# Substitutions in a nanobody against a Bacillales group-specific protein

Target, a group-specific protein from Bacillales: MNKFYVASSFKNIDTVRYVSNELINKGYIRTYDWTKNERASTMEELKEIGQQEKEAVMEADFIIVLLPAGKGSHIEFGVALGQGKRIYLYSQGDEVNNLETTSTFYHLSQVEICIGSIDELISIVTK

Starting nanobody: QVQLQESGGGLVQAGGSLRLSCAASGRSISRYSMGWFRQAPGKEREFVAAIRKITDSTKYVDSVKGRFTISRDNSKNTVYLEMNSLKPEDTAVYYCGASPMLTNELDRESLYLYWGQGTQVTVSS

Co-folded model of the target and the binder:
């Protein structure tokens, strides 16, 4: 139970890399590093990236989703839900409890919501 | 980050009452879900009660329901466990824990990152 995938928006790239490196340093295995991807310039490139991301989510033992996250990350969230994966959902603030900004899917028992610091998230994941 | 210190334990006769306190420093307890666990000699640490951050929803192990009450006072940065109608089976070291998780599954010990040193409660027959 040591393979992971981190989903988030490109705006959070530094945080994604930090979390990923901390997990790797503790012996976890990243299934795919999308932070190295360049923006696709063809539909064929886009399709290949999507296939790699889907496969990486399916290969992972658990998923970390760092809010705020975009459309692709929410699709990856859905793939993880359908596969029965444990999902760690991180939020800096209380937006997950705001009915205007939350999702019903965030509140499923499969989803472990952490509201706190990134280091607290890492501690929970690695316990 | 947050330091927790339990107090208020002691020796009490069956049927008696105690109030445990968990004083926090370093950070506000409003950031955490708070829980009480206990460990009797030769046994695993077991869940007693929790209070969920934000909503203050509470959860209790069945054996203490109706007898124990967890509460928090954010202004004093303190969590309490009021224990009434104590039984010899309640004898244990009681630990206060803090969790950054927003969940109803607060009986899971692994969700708690910060722990106090514990306070002894002994209930004589």
């Amino acid at each position: 139970m040591n393979k992971f995938y981190v989903a988030s928006s490109f705006k959070n790239i530094d945080t994604v890399r930090y979390v990923s490196n901390e997990l790797i340093n503790k012996g976890y295995i990243r299934t795919y590093d999308w932070t190295k991807n360049e923006r696709a310039s063809t539909m064929e490139e886009l399709k290949e990236i999507g296939q790699q991301e889907k496969e990486a989510v399916m290969e992972a033992d658990f998923i970390i989703v760092l809010l705020p996250a975009g459309k692709g990350s929410h699709i990856e969230f859905g793939v993880a839900l359908g596969q029965g994966k444990r999902i760690y959902l991180y939020s800096q603030g209380d937006e997950v409890n705001n009915l205007e900004t939350t999702s019903t899917f965030y509140h499923l028992s499969q989803v472990e919501i952490c509201i706190g610091s990134i280091d607290e998230l890492i501690s929970i994941v690695t316990k | 980050q947050v330091q927790l210190q339990e107090s208020g334990g002691g020796l009490v006769q069956a049927g008696g009452s105690l109030r445990l306190s968990c004083a926090a420093s370093g950070r506000s307890i409003s950031r955490y879900s708070m829980g009480w666990f206990r460990q009797a000699p030769g046994k695993e640490r077991e869940f007693v009660a929790a209070i969920r951050k934000i909503t203050d929803s509470t959860k209790y192990v069945d054996s203490v329901k109706g007898r124990f009450t967890i509460s928090r006072d954010n202004s004093k940065n303190t969590v309490y466990l009021e224990m009434n109608s104590l039984k010899p089976e309640d004898t244990a070291v009681y630990y206060c824990g803090a969790s950054p998780m927003l969940t109803n599954e607060l009986d899971r010990e692994s969700l708690y990152l910060y722990w106090g040193q514990g306070t002894q409660v002994t209930v004589s027959s």

Residues are numbered sequentially along each chain, not by an antibody convention. Nothing here has been assayed: both the structures and the effects on binding are a model's predictions.

The site centres on a target strand, E112 to I115, and a helix carrying E120, S123 and I124. The nanobody's third binding loop, CDR3, pairs with the strand through the backbone of P100 and L102. Nanobody R27, Y32 and Y114 surround the target's acidic E120.

## Step 1. L to Y at position 102

The model says that L to Y at position 102 greatly strengthens the interface. Tyrosine keeps leucine's backbone hydrogen bond to target I113 and its packing against I113 and I115. It also reaches target N97, touching it and forming a hydrogen bond, while nanobody K53 settles against I115. A ring with a polar tip plausibly suits this hydrophobic patch bordered by an amide. The variant becomes the parent sequence, on which new substitutions are made.

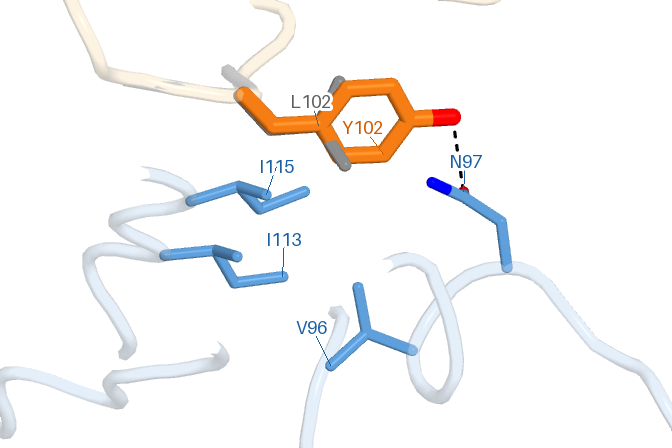
L to Y at position 102, with the old side chain gray, the new one orange, and target V96, N97, I113 and I115 blue. Throughout, dashed lines are the polar contacts of just the one model drawn; some don't hold up in repeat predictions, and the text doesn't count them.

## Step 2. L to V at position 113

With L to V at position 113, the complex is likely looser than with the parent sequence. This CDR3 leucine rests against target E120, S123, I124 and K127. Valine reaches only S123 and I124, so it is probably too short to cover the helix, although nanobody Y114 gains contact with E120. Leucine stays.

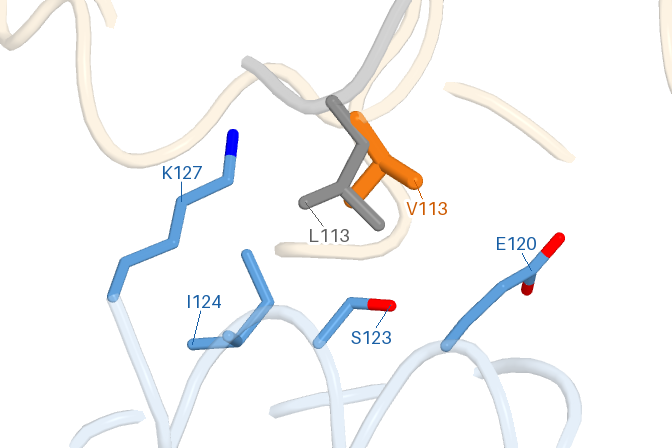
L to V at position 113, beside target E120, S123, I124 and K127.

## Step 3. Y to V at position 112

Judged against the parent sequence, Y to V at position 112 greatly diminishes predicted binding. This CDR3 tyrosine makes a backbone hydrogen bond with target K127; with valine, the model finds no reliable placement for the nanobody. A backbone contact alone does not explain such sensitivity. Tyrosine is retained.

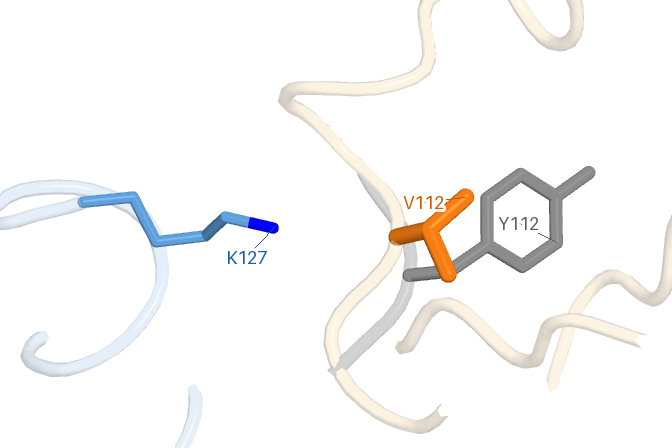
Y to V at position 112, near target K127.

## Step 4. R to T at position 31 and Y to F at position 102

The variant with R to T at position 31 and Y to F at position 102 is predicted to bind about as strongly as the parent sequence. Position 31, in CDR1, only grazes the target with either residue. Phenylalanine preserves the packing and backbone pairing at 102 but loses the hydrogen bond to target N97. Nanobody I54 gains packing against target D94, while K53 loses its packing against target I115. Neither substitution is carried forward.

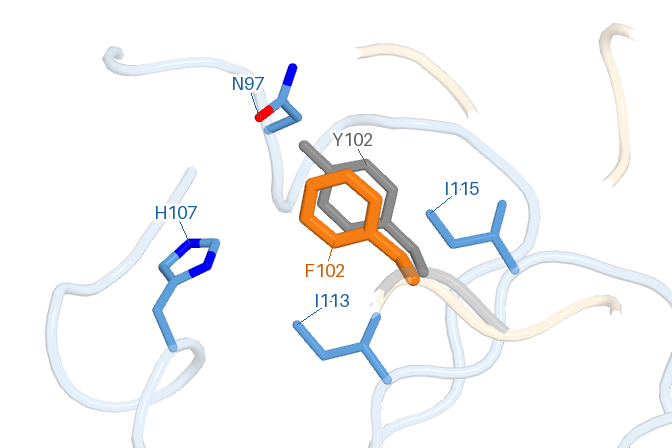
Y to F at position 102, among target N97, H107, I113 and I115.

## Step 5. Y to F at position 102

The model says that Y to F at position 102, made alone, greatly weakens the interface. The ring still lies against target N97, I113 and I115, and nanobody I54 again meets target D94, so the missing hydroxyl bond to N97 is the likely cause. By comparison, T31 appears to offset this loss in step 4, though the contacts do not show how. Tyrosine stays.

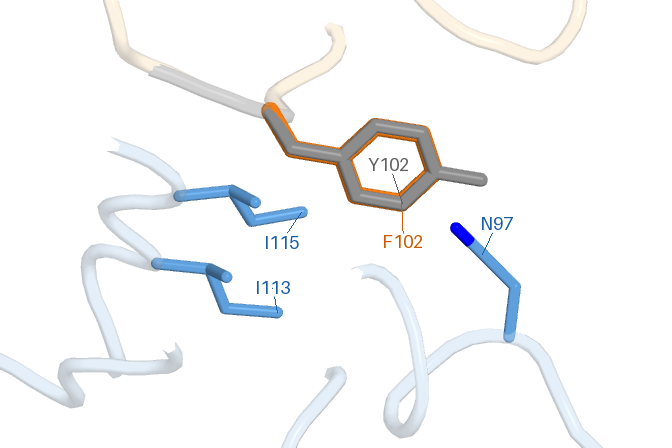
Y to F at position 102, beside target N97, I113 and I115.

## Step 6. E to R at position 109 and S to R at position 110

With E to R at position 109 and S to R at position 110, the complex is likely tighter than with the parent sequence. Both original CDR3 residues only brush the target near K127. R110 now forms a salt bridge with target E112 and a hydrogen bond to the backbone of I124, while R109 makes no lasting contact. Nanobody Y114 also packs against target E120.

The contacts point toward R110, but the substitutions are not tested separately, and reversing the charge at 109 may matter too. Both enter the parent sequence.

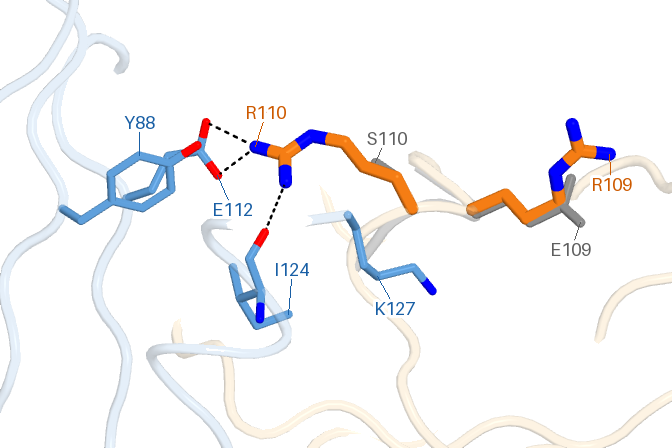
E to R at position 109 and S to R at position 110, with target Y88, E112, I124 and K127.

## Step 7. R to K at position 108

Judged against the parent sequence, R to K at position 108 brings little change in predicted binding. Lysine keeps this CDR3 position's salt bridge with target E112, suggesting that either positive side chain serves. Nanobody Y102 gains contact with target V96, while nanobody R110 loses its bond to target I124 and approaches the target's like-charged R86. Arginine is kept.

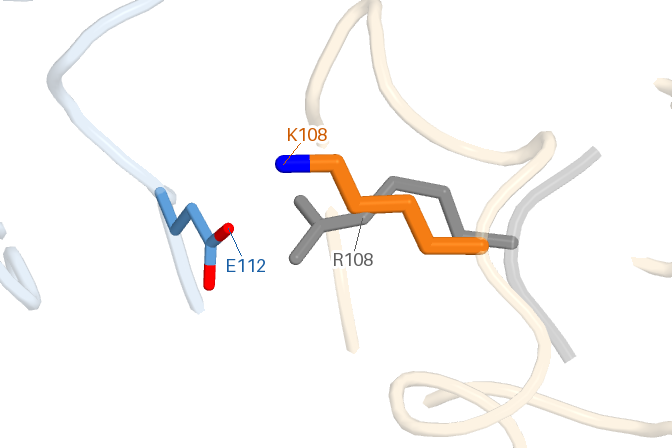
R to K at position 108, beside target E112.

## Step 8. L to S at position 113

The variant with L to S at position 113 is expected to bind far less strongly than the parent sequence. Leucine covers target E120, S123 and I124, whereas the serine variant has no dependable modelled arrangement. Together with valine's result, this suggests a need for hydrophobic bulk against the helix. Leucine remains.

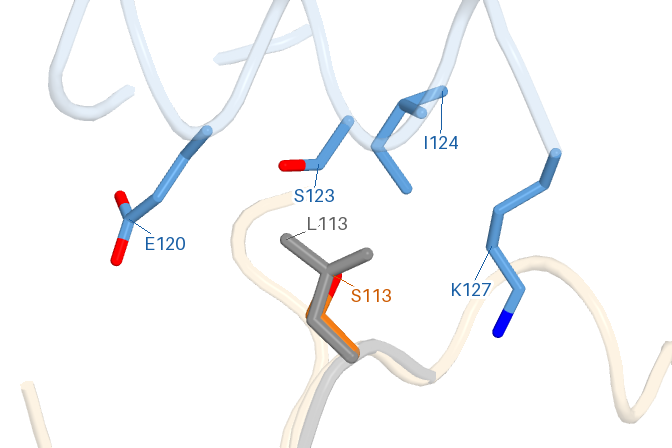
L to S at position 113, overlaid on the parent's pose near target E120, S123, I124 and K127.

## Step 9. R to K at position 27

The model says that R to K at position 27 leaves the interface about as strong. The CDR1 arginine forms a salt bridge with target E120, which lysine scarcely reaches. That bridge seems dispensable, perhaps because nanobody Y32 and Y114 also engage the carboxylate. The parent sequence is unchanged.

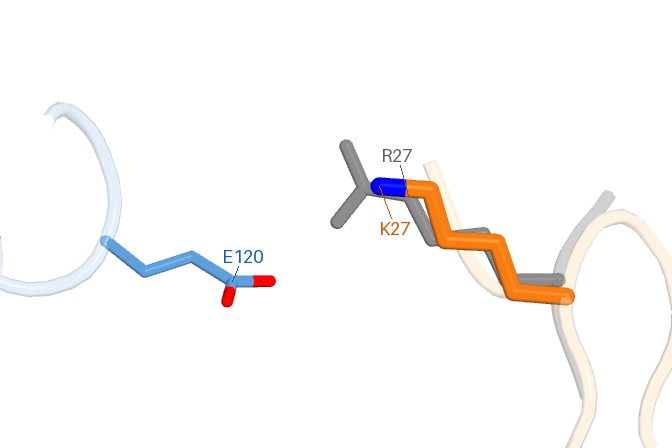
R to K at position 27, near target E120.

## Step 10. Y to F at position 102

With Y to F at position 102, now alongside R109 and R110, the complex is likely far looser than with the parent sequence. As in step 5, packing and backbone pairing survive but the hydrogen bond to target N97 disappears. The added arginines apparently cannot make up for the hydroxyl, and tyrosine stays.

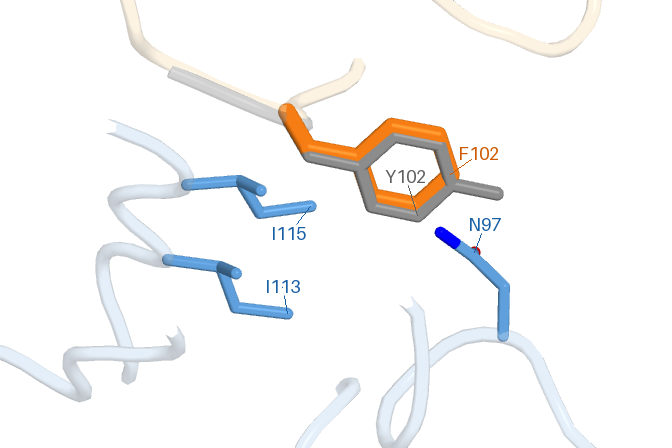
Y to F at position 102, with target N97, I113 and I115.

## Step 11. I to G at position 54 and Y to Q at position 102

Judged against the parent sequence, I to G at position 54 with Y to Q at position 102 greatly diminishes predicted binding. Glutamine keeps the hydrogen bonds to target N97 and I113 but loses packing against N97 and I115. In CDR2, position 54 only skims the target before and after, and K53 loses its bond to the backbone of target I115. The missing ring, a more flexible CDR2, or both could be responsible. Neither substitution is kept.

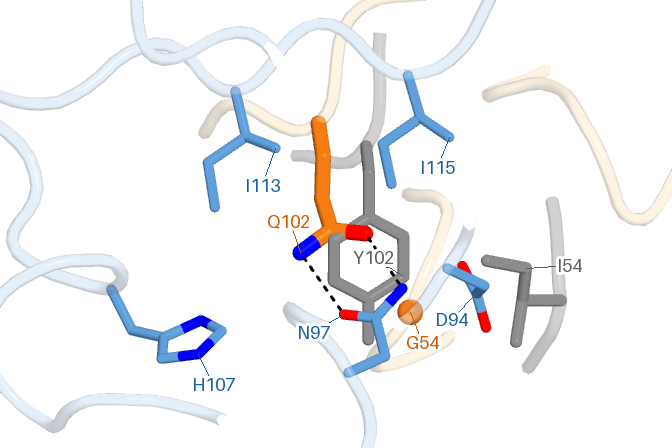
I to G at position 54 and Y to Q at position 102, with target D94, N97, H107, I113 and I115.

## Step 12. Y to L at position 32

The variant with Y to L at position 32 is predicted to bind less strongly than the parent sequence. This CDR1 tyrosine lies against target E120 and hydrogen bonds to it. Leucine, shorter and lacking a hydroxyl, holds no steady contact, a loss that probably outweighs new packing between nanobody I54 and target N97. Tyrosine is retained.

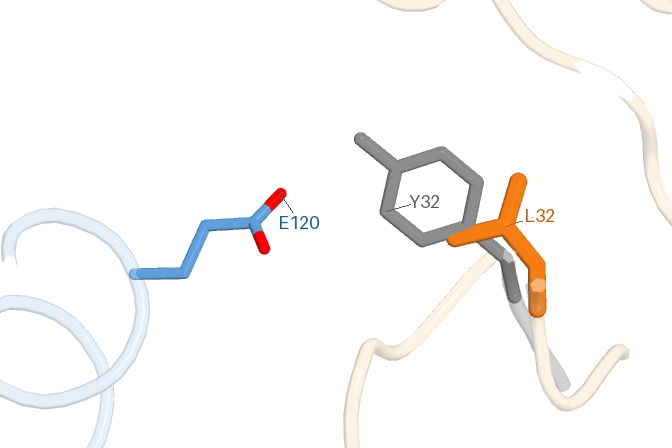
Y to L at position 32, near target E120.

## Step 13. Y to L at position 112

The model says that Y to L at position 112 greatly weakens the interface. Yet the backbone hydrogen bond with target K127 persists, and nanobody L113 gains contact with K127. Nanobody R110 bonds to target Y88 but nears the target's positive R86. These mixed changes offer no clear explanation; the ring may help shape CDR3. Leucine is not adopted.

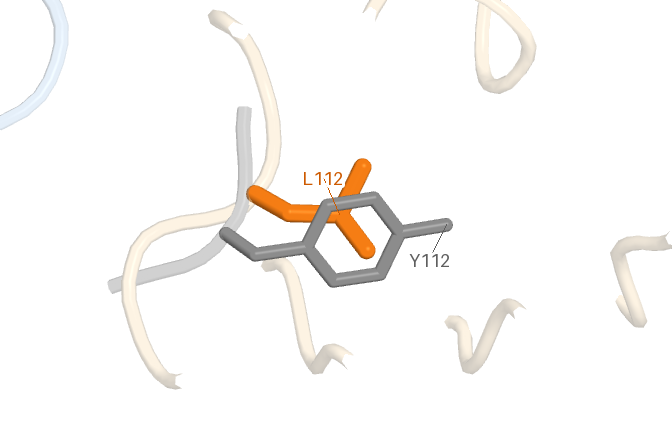
Y to L at position 112, with no target residue close enough to draw.

## Step 14. Y to Q at position 112

With Y to Q at position 112, the complex is likely far looser than with the parent sequence. Glutamine could in principle keep the backbone bond with target K127, but the model cannot place this variant reliably. Polar and aliphatic replacements both fare poorly, consistent with a structural role for tyrosine, which stays.

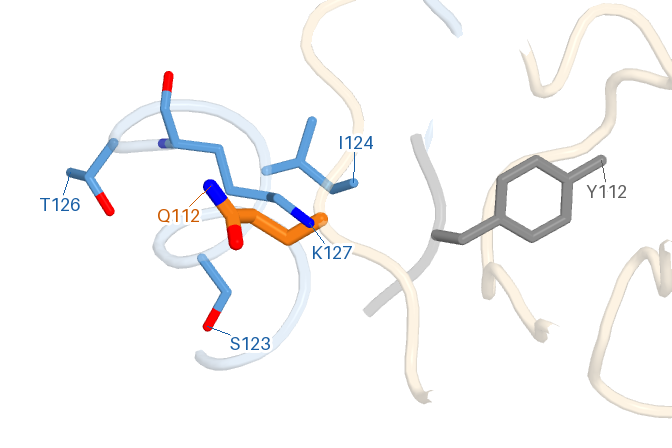
Y to Q at position 112, overlaid on the parent's pose near target S123, I124, T126 and K127.

## Step 15. P to N at position 100

Judged against the parent sequence, P to N at position 100 greatly diminishes predicted binding. Proline nestles against target C114, E120 and I124 while its backbone pairs with I115. The asparagine variant yields no trustworthy complex, perhaps because a polar, more flexible residue neither fits this niche nor braces CDR3. Proline is kept.

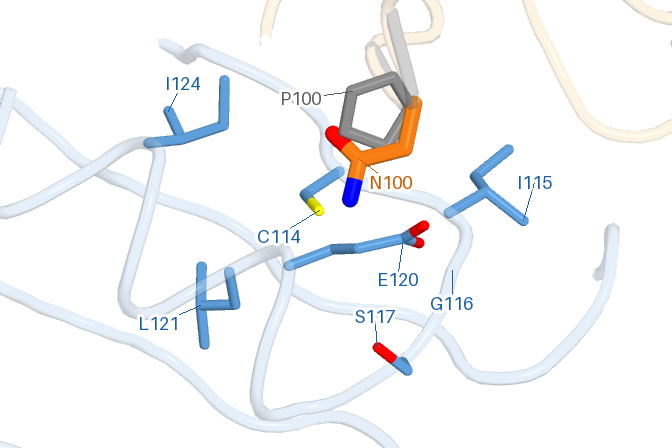
P to N at position 100, overlaid on the parent's pose among target residues including C114, I115, E120 and I124.

## Step 16. P to R at position 100

The variant with P to R at position 100 is expected to bind far less strongly than the parent sequence. Although target E120 offers an opposite charge nearby, no convincing bound arrangement emerges. As with asparagine, losing proline's compact ring beside target C114 and I124 is a plausible cause. Proline remains.

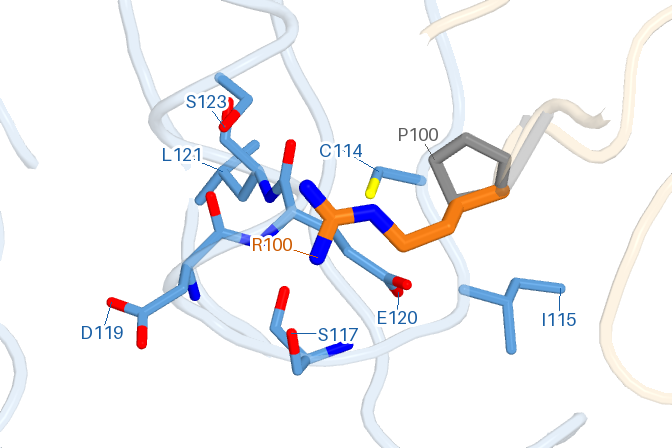
P to R at position 100, overlaid on the parent's pose among target residues including C114, I115, D119 and E120.

## The resulting design

The best design carries L to Y at position 102, E to R at position 109 and S to R at position 110. Its interface is modelled confidently, and its predicted binding far exceeds that of the starting nanobody.

Final sequence: QVQLQESGGGLVQAGGSLRLSCAASGRSISRYSMGWFRQAPGKEREFVAAIRKITDSTKYVDSVKGRFTISRDNSKNTVYLEMNSLKPEDTAVYYCGASPMYTNELDRRRLYLYWGQGTQVTVSS

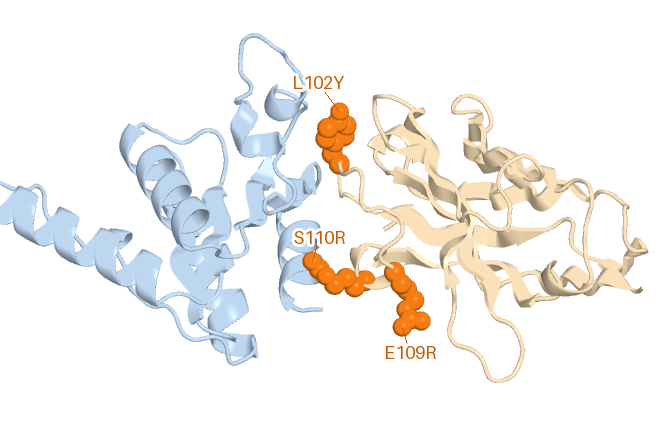
The final complex, with the target pale blue, the nanobody pale orange and the substituted side chains as orange spheres.

## What this target wants from a binder

The predictions favor a CDR3 that pairs with the target strand, with compact proline at 100 and tyrosine at 102, whose ring covers target I113 and I115 and whose hydroxyl reaches N97. Nanobody M101 packs along the same strand but is untested. Against the target helix, they favor leucine's hydrophobic reach at 113 and a hydrogen-bonding tyrosine at 32. Near target E112, they favor the arginine pair at 109 and 110 and accept arginine or lysine at 108. Either also serves at 27.

They disfavor shrinking nanobody L113, putting polar side chains at 100, exchanging Y32 for leucine, and removing the hydroxyl at 102 on its own. They also argue against replacing nanobody Y112, which matters far more than its backbone contact suggests.